The target is the PH domain of human Docking protein 3.

Target sequence: PIKDGILYQQHVKFGKKCWRKVWALLYAGGPSGVARLESWEVRDGGLGAAGDRSAGPGRRGERRVIRLADCVSVLPADGESCPRDTGAFLLTTTERSHLLAAQHRQAWMGPICQLAF

Starting binder, a 76-residue miniprotein: MSEEEKLLEEIIEKLKEPDADYREYFEEAIRVYFVRRMGIKEENVSMLLSAFAQAPLEEQKEKSKLLVKVAKKELQ

Co-folded model of the target and the binder:
């Protein structure tokens, strides 16, 4: 990946807007696949352990993929309530809009926009 | 039909023309939907428009068509 780190993803739970902490990977595209943003929820106790566990009865964290070919816009979303010390941005695709937040939102928005266009 | 929907319908027809100005129509669609309807600040669209303008013409055409389709669906 060309970038990795923590993002926050807005979702609705029990009728309320919440922020879910995710680990995100940004890929430029190539032999491993298309240009895309991958993410999965950060769980208590660490990322690697959940991803590597294969023999037990539990579930692995669900990976979500946003293909950048489907992205039509990436815009700062000022005025949104978001986690402390983060800035929100709106990533709109043909399937749906994704409201995300990052500590340094421009560091994500720039590369995502370059790969989408 | 709302004014925004009428504007997007006009953009859809203009995008069918062989000499369409994709940059003009993409920018107009961004302003109609994201700035006017969704309340995104006018000053916050510049990076997106710059990246679009640097894309190849076929990408500009495809992204313009996708954008207006998405925006029109959301306005319904």
């Amino acid at each position: 990946p060309i970038k990795d780190g923590i993002l926050y993803q807005q979702h609705v739970k029990f009728g309320k807007k919440c922020w879910r902490k995710v680990w995100a990977l940004l890929y430029a595209g190539g032999p491993s696949g298309v240009a895309r943003l991958e993410s999965w929820e950060v769980r208590d106790g660490g990322l690697g352990a959940a991803g590597d566990r294969s023999a037990g009865p539990g579930r692995r964290g669900e990976r979500r993929v946003i293909r950048l070919a489907d992205c039509v816009s990436v815009l700062p979303a000022d005025g949104e309530s978001c986690p402390r010390d983060t800035g929100a941005f709106l990533l709109t695709t043909t399937e749906r809009s994704h409201l995300l937040a990052a500590q340094h939102r421009q560091a994500w928005m720039g590369p995502i926009c370059q790969l989408a266009f | 039909m709302s004014e925004e929907e009428k504007l997007l319908e006009e953009i859809i027809e203009k995008l069918k023309e062989p000499d369409a100005d994709y940059r003009e129509y993409f920018e107009e669609a961004i302003r109609v939907y994201f700035v006017r309807r969704m309340g995104i600040k006018e000053e916050n669209v510049s990076m997106l428009l710059s990246a679009f303008a640097q894309a190849p013409l076929e990408e500009q055409k495809e992204k313009s068509k996708l954008l207006v389709k998405v925006a029109k669906k959301e306005l319904q």

All structures and outcomes described here are predictions from a structural model, plausible but not verified by measurement.

## Candidate 1: I40T/E59Q

Assuming the binder acquires I40T/E59Q, the complex is predicted to be far less stable than with the starting design, which serves as the baseline. Binder Ile40, in a loop, rests against Leu75 on a target strand, whereas the smaller, more polar threonine only grazes it. On binder helix 4, Gln59 engages more closely than the glutamate did, hydrogen bonding to the backbone of target Ala116 and contacting target Phe117. Elsewhere, binder Phe34 leaves target Leu90, and the salt bridge from binder Lys41 to target Asp78 breaks. The losses along the strand plausibly outweigh the new bond, and neither mutation is kept.

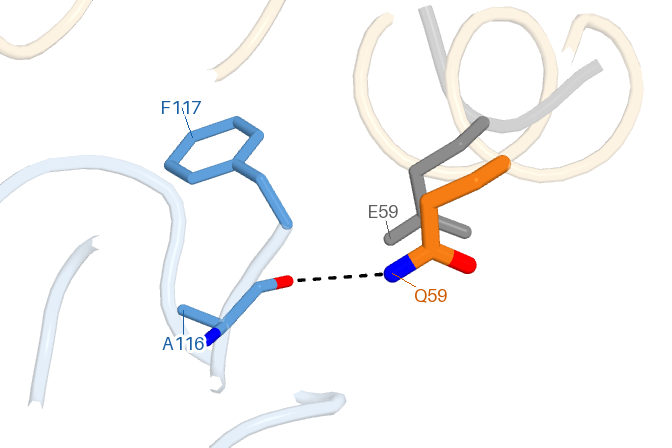
E59Q beside target Ala116 and Phe117, with the old side chain in gray, the new one in orange and target residues in blue. Throughout, dashed lines are the polar contacts of just the one model drawn; the description keeps to bonds found in a majority of the models.

## Candidate 2: F34I/F52R

The F34I/F52R variant's predicted affinity falls sharply. In the baseline, Phe34 on binder helix 2 spreads across target strand residues Ser73, Leu75, Leu90 and Thr92, while Phe52 on helix 3 meets target Phe117. The variant has no reliable binding pose, so its contacts are unknown. Isoleucine probably covers less of the strands than a ring does, and arginine brings a charge to a nonpolar contact. Either could be responsible.

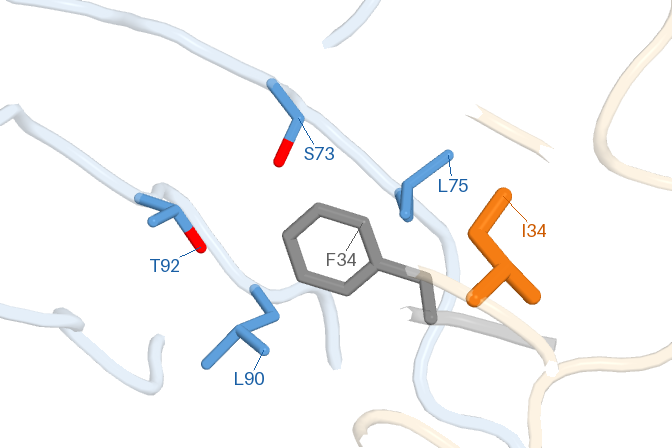
F34I with target Ser73, Leu75, Leu90 and Thr92.

## Candidate 3: F26L/L67I

As a result of F26L/L67I, modelled affinity decreases greatly. Phe26 on binder helix 2 normally lies against target Phe117, and Leu67 on helix 4 against target Val72. Both replacements remain hydrophobic, yet the binder can no longer be placed with confidence. Shape may therefore matter as well as hydrophobicity: leucine lacks the flat aromatic face, and isoleucine branches close to the backbone, where a helix leaves little room.

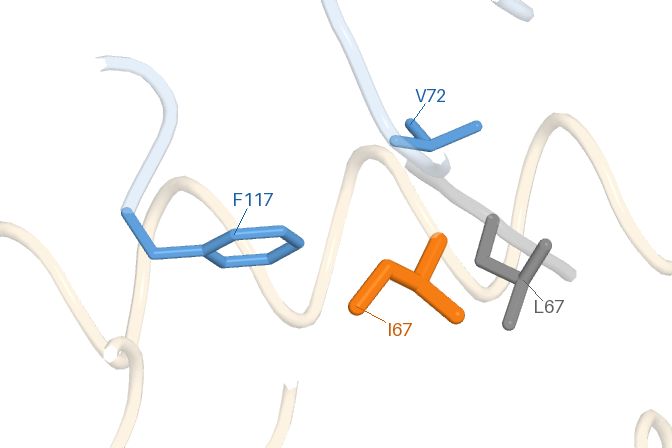
L67I with target Val72 and Phe117.

## Candidate 4: F34I/A51K/V70I

The mutant F34I/A51K/V70I is classed as strongly affinity-reducing in the prediction, again without a dependable pose. Besides removing the ring at binder position 34, it puts a long, charged lysine where Ala51 of helix 3 sits against target Phe117, and enlarges Val70 of helix 4, which touches target Thr94. A second poor result with F34I suggests that the ring is valuable, although the mutation is never seen alone.

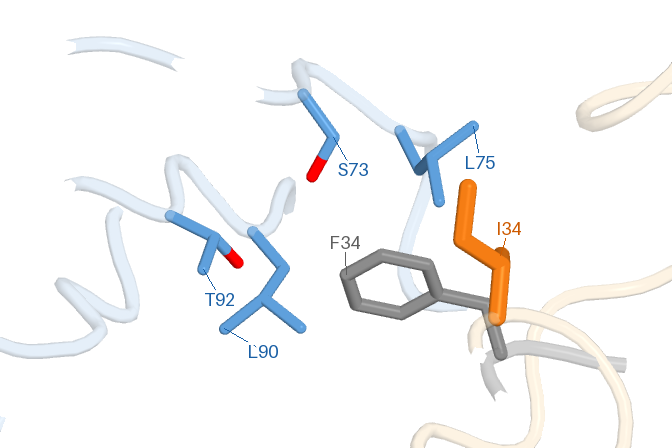
F34I, with the variant overlaid on the baseline pose, near target Ser73, Leu75, Leu90 and Thr92.

## Candidate 5: F52P/K63L/L67F

If the binder takes on F52P/K63L/L67F, the complex is expected to be much less stable. Lys63 on binder helix 4 donates hydrogen bonds to the backbone of target Leu68, Ala69, Cys71 and Ala116, and also lies against target Phe117. A leucine side chain can make no such bonds. Proline at binder position 52 removes a ring and may distort helix 3, while phenylalanine at 67 adds bulk beside target Val72. No convincing pose emerges to distinguish these possible causes.

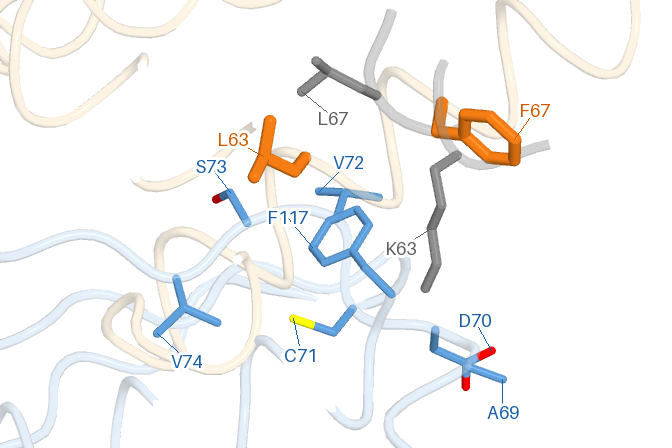
K63L/L67F, superimposed on the baseline pose, with target Ala69 through Val74 and Phe117.

## Candidate 6: F26Y/M47L/L48K

For the F26Y/M47L/L48K variant, computed affinity drops steeply and the binding mode is uncertain. On binder helix 3, Met47 ordinarily contacts Met109 and Cys113 of the target helix, and Leu48 fits among target Ser73, Leu75 and Phe117. Burying a lysine charge in that largely nonpolar spot seems the likeliest difficulty. The shorter, branched Leu47 and the added hydroxyl of binder Tyr26 may also contribute.

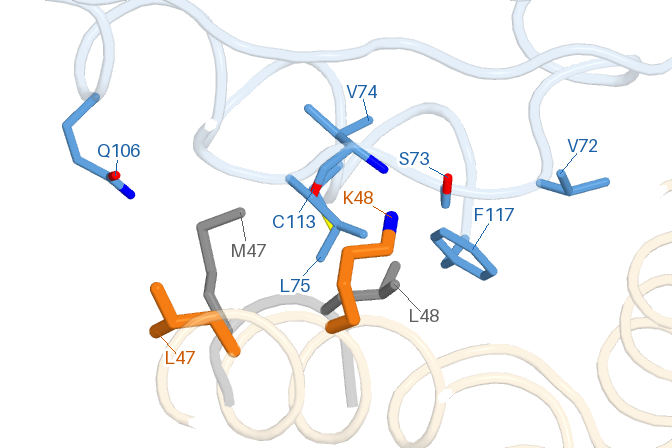
M47L/L48K, overlaid on the baseline pose, with target Val72 through Leu75, Gln106, Cys113 and Phe117.

## Candidate 7: K63H/L66R

With K63H/L66R, predicted affinity declines severely. Histidine can hydrogen bond, but it is shorter than lysine and mostly uncharged, so it is unlikely to reproduce the bonds from binder Lys63 to the target backbone. Arginine meanwhile replaces the nonpolar contact between Leu66, on binder helix 4, and target Thr94. As in the previous candidate lacking Lys63, the model finds no trustworthy arrangement of the complex.

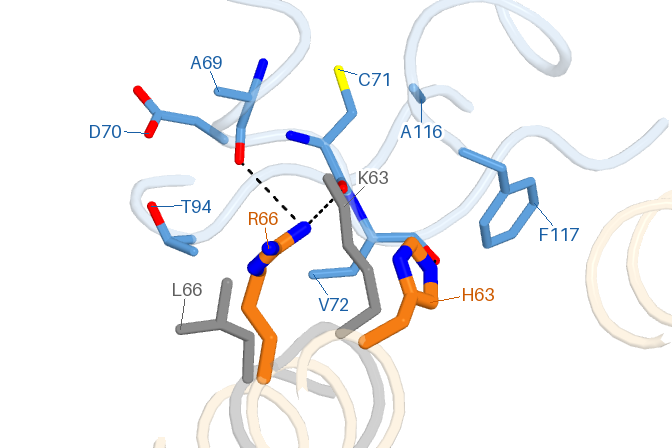
K63H/L66R with target Ala69 through Val72, Thr94, Ala116 and Phe117.

## Candidate 8: F52V/L67W

The prediction places F52V/L67W among the strongly affinity-reducing mutants. Valine offers target Phe117 much less surface than binder Phe52 does, and tryptophan may be too bulky for the place of binder Leu67 beside target Val72. Without a credible pose, both explanations remain inferences, and the starting design is still the baseline.

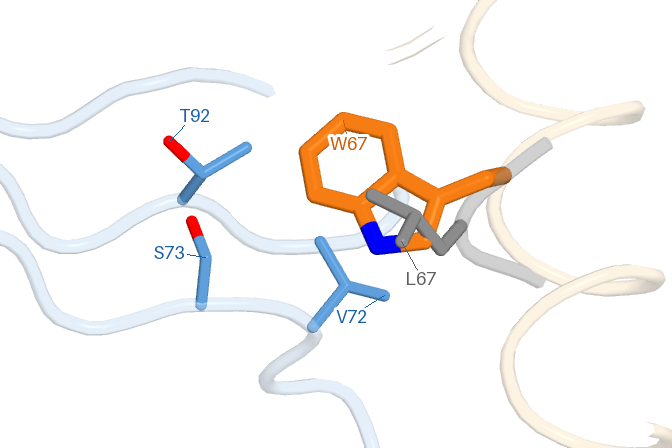
L67W with target Val72, Ser73 and Thr92.

## Candidate 9: E9L/M47Q/L48N

Should the binder acquire E9L/M47Q/L48N, the modelled complex becomes far less stable. Position 9, on binder helix 1, has no lasting target contact in either form. Binder Gln47 trades the methionine's contacts with target Met109 and Cys113 for a hydrogen bond to target Gln106. Binder Asn48 keeps the leucine's neighbors and adds a hydrogen bond to the backbone of target Val74.

Helix 4 gains contacts with target Asp70 and Val72, but binder Phe26 leaves target Phe117, binder Phe34 leaves target Leu90, and the Lys41 salt bridge is lost. The new polar bonds apparently do not repay the lost packing.

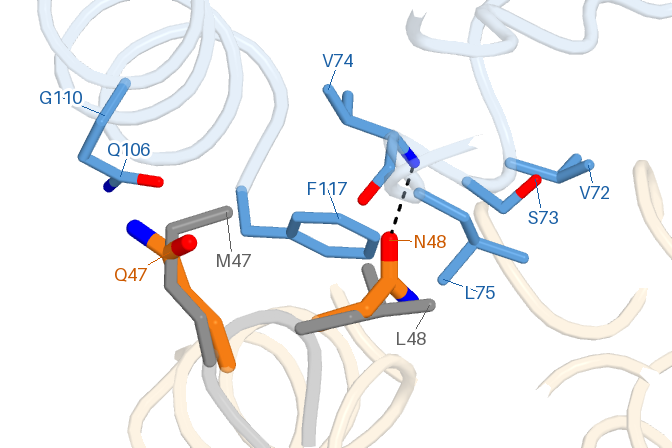
M47Q/L48N with target Val72 through Leu75, Gln106, Gly110 and Phe117.

## Candidate 10: E5D/M38L/M47E

The E5D/M38L/M47E variant's expected affinity is much lower. Binder positions 5 and 38, on helices 1 and 2, make no persistent target contact before or after mutation. Binder Glu47, like the glutamine before it, bonds to target Gln106 and abandons Met109 and Cys113. Helix 4 again gains contacts, while binder Phe26 and Ala55 lose target Phe117 and binder Ile40 loses target Leu75. The repeated pattern suggests that methionine's packing on the target helix is worth more than a bond to Gln106.

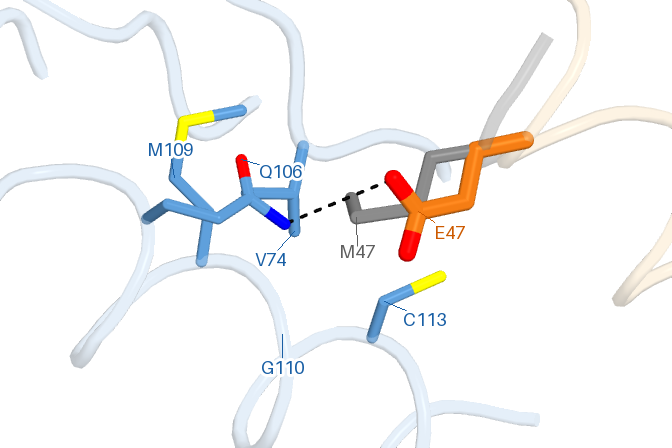
M47E with target Val74, Gln106, Met109, Gly110 and Cys113.

## Candidate 11: N44E/L66A

As a consequence of N44E/L66A, predicted affinity decreases, plainly though less severely. Asn44 on binder helix 3 contacts target Pro76 and hydrogen bonds to target Asp78. Glutamate retains the proline contact but sets a negative charge near Asp78, and the salt bridge from binder Lys41 disappears. Binder Ala66 is too short to do more than brush target Val72 and Thr94. The longer acidic side chain and the reduced packing cannot be weighed separately.

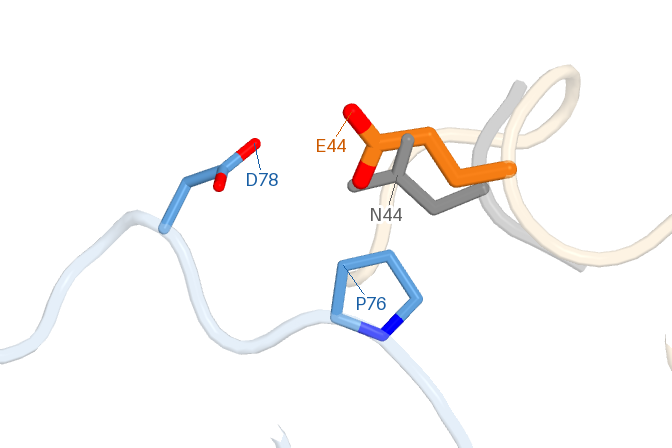
N44E with target Pro76 and Asp78.

## Candidate 12: F52R/L66F

The mutant F52R/L66F is computed to be strongly affinity-reducing, with no well-defined pose. Arginine again displaces the binder ring that meets target Phe117, and a rigid phenylalanine replaces binder Leu66 beside target Thr94. Every candidate that removes Phe52 has fared this way, which points to its importance, although each carries other mutations too.

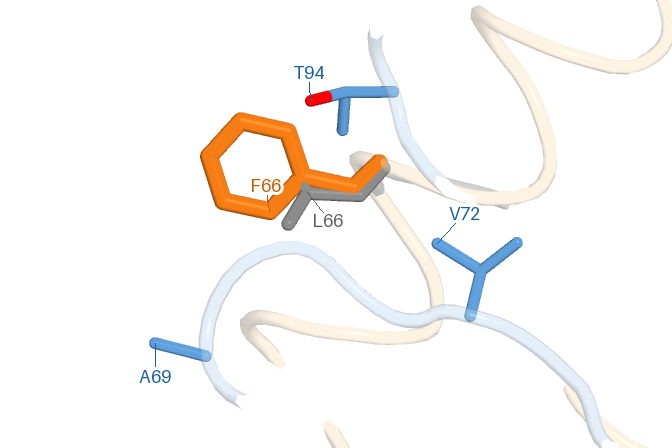
L66F, superimposed on the baseline pose, with target Ala69, Val72 and Thr94.

## Candidate 13: F26S/A55Y

Assuming the binder gains F26S/A55Y, the complex is predicted to be far less stable. Both binder positions border target Phe117, with Ala55 approaching from the loop after helix 3. Serine removes a large hydrophobic side chain that may also support the binder's own fold, while tyrosine may crowd the space that alanine occupied. The pose is too uncertain to tell.

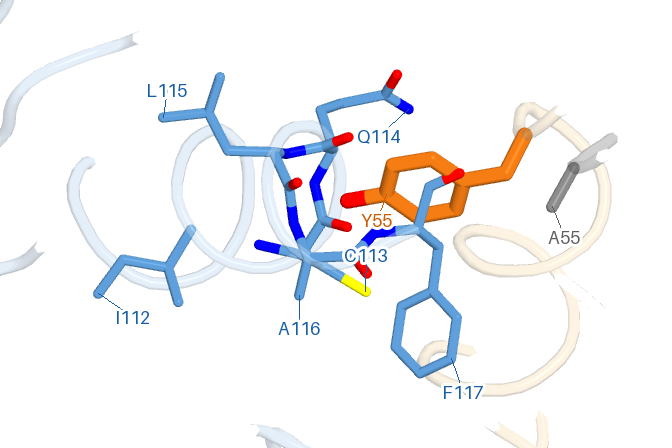
A55Y, overlaid on the baseline pose, with target Ile112 through Phe117.

## Candidate 14: K16E/N44Q/A55L

The K16E/N44Q/A55L variant's modelled affinity is clearly reduced. Position 16 on binder helix 1 stays out of steady contact. Binder Gln44 preserves the asparagine's interactions with target Pro76 and Asp78, and binder Leu55 still meets target Phe117, so the mutated residues' own contacts do not explain the decline. Helix 4 gains contacts with target Asp70, Val72 and Thr94, but binder Phe34 loses target Leu90 and Thr92, and the Lys41 salt bridge breaks. A small shift away from the strands may be the cause.

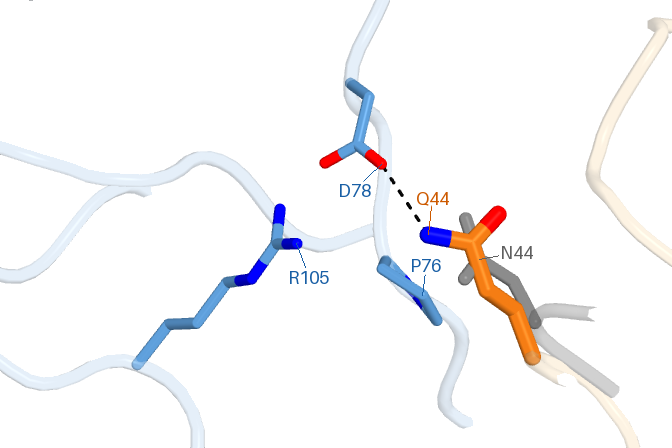
N44Q with target Pro76, Asp78 and Arg105.

## Candidate 15: I40F/N44D/L48T

As a result of I40F/N44D/L48T, predicted affinity increases. Where binder Ile40 reached only target Leu75, phenylalanine extends to Ala77 and Leu90 as well. Binder Thr48 gives up target Leu75 but stays against Ser73 and Phe117, and hydrogen bonds to the backbone of target Val74. Binder Asp44 keeps target Pro76 while replacing the hydrogen bond to Asp78 with a like-charge approach, so that repulsion is evidently tolerable here. Binder Met47, Glu59 and Leu66 gain target Gly110, Phe117 and Asp70, respectively, whereas binder Phe26 and Ala55 loosen from Phe117 and binder Phe34 from Leu90.

Broader coverage by Phe40 is an attractive explanation, particularly since Asn48 made the same backbone bond in a poor candidate, but no mutation is isolated. All three are carried forward as the new baseline.

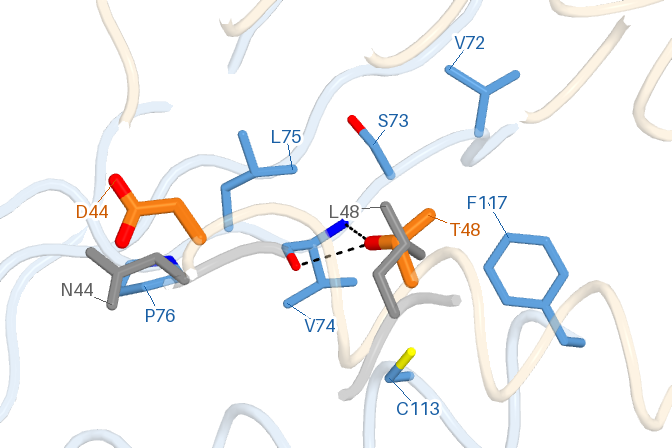
N44D/L48T with target Val72 through Pro76, Cys113 and Phe117.

## Candidate 16: M47T/A51I

Added to this baseline, M47T/A51I is classed as affinity-reducing by the model. The short Thr47 of the binder loses hold of target Met109, Gly110 and Cys113. Binder Ile51 reaches further than alanine, touching target Cys113 and Gln114 as well as Phe117. Binder Phe26 and Ala55 return to Phe117, but binder Phe40 loses target Ala77 and binder Leu66 loses target Asp70 and Val72. The added contacts seem not to compensate for the methionine, and both mutations are discarded.

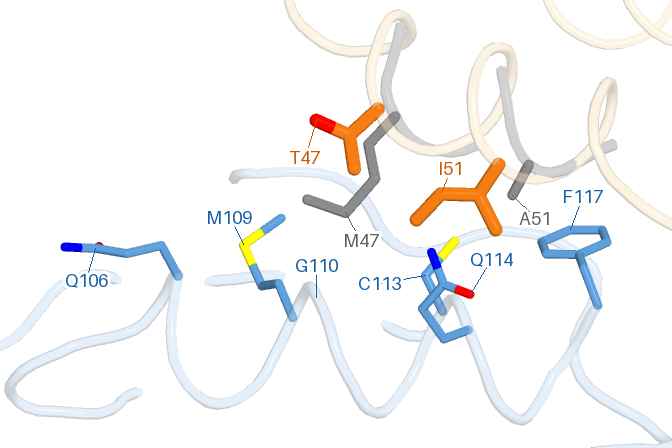
M47T/A51I with target Gln106, Met109, Gly110, Cys113, Gln114 and Phe117.

## Candidate 17: E24K/A55I

If the baseline acquires E24K/A55I, the complex is expected to be more stable. Position 24, on binder helix 2, forms no steady target contact with either charge. Binder Ala55 only skims target Phe117 in this baseline, whereas isoleucine settles against it, and binder Phe26 regains that ring too. On helix 4, Glu59, Leu66 and Lys69 lose target Phe117, Val72 and Thr94, respectively. Closer enclosure of Phe117 may explain the gain, although leucine made this contact in a weaker candidate and an indirect effect of Lys24 cannot be excluded. Both mutations are kept.

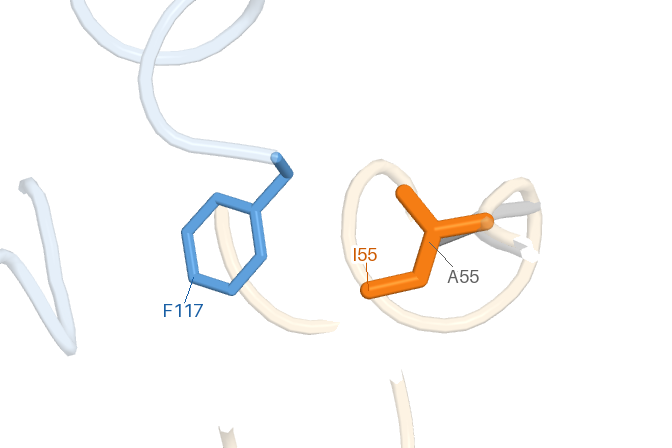
A55I with target Phe117.

## The final design and the target's preferences

The best design overall is candidate 17, which differs from the start by E24K/I40F/N44D/L48T/A55I. It is predicted to bind far better than the starting design, through a confidently modelled interface.

Final sequence: MSEEEKLLEEIIEKLKEPDADYRKYFEEAIRVYFVRRMGFKEEDVSMTLSAFAQIPLEEQKEKSKLLVKVAKKELQ

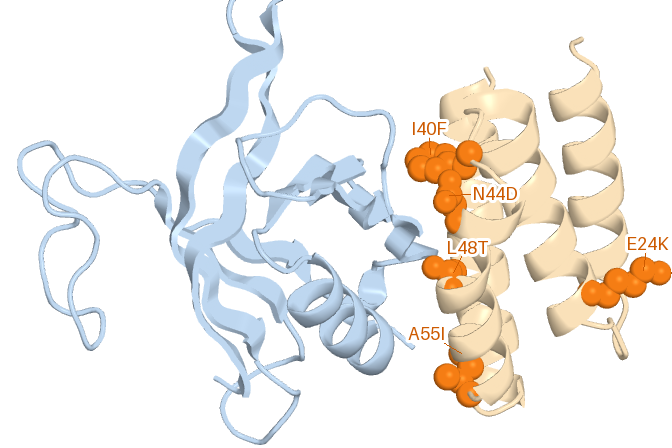
The whole final complex, with the target in pale blue, the binder in pale orange and side chains that differ from the start as orange spheres.

The predictions favor a binder that surrounds target Phe117 with mostly nonpolar side chains: aromatic rings at binder positions 26 and 52, alanine at 51 and isoleucine at 55. On the target strands, they favor phenylalanines at binder positions 34 and 40, which together cover Ser73, Leu75, Leu90 and Thr92, helped by binder Val45. Binder Met47 supplies a long, flexible contact to target Met109, Gly110 and Cys113, while binder Leu66, Leu67 and Val70 provide moderately sized aliphatic groups for target Val72 and Thr94.

The favored hydrogen bonds go to the target backbone, from binder Lys63 to Leu68, Ala69, Cys71 and Ala116, and from binder Thr48 to Val74. At binder position 44, the short asparagine and aspartate appear in better designs than their longer counterparts do. Because mutations always come in groups, these preferences remain inferences. On that basis, the predictions argue against removing Lys63 or the interface phenylalanines, placing long charged side chains around target Phe117, enlarging binder positions 66 and 67, or trading the packing of Met47 for a polar bond.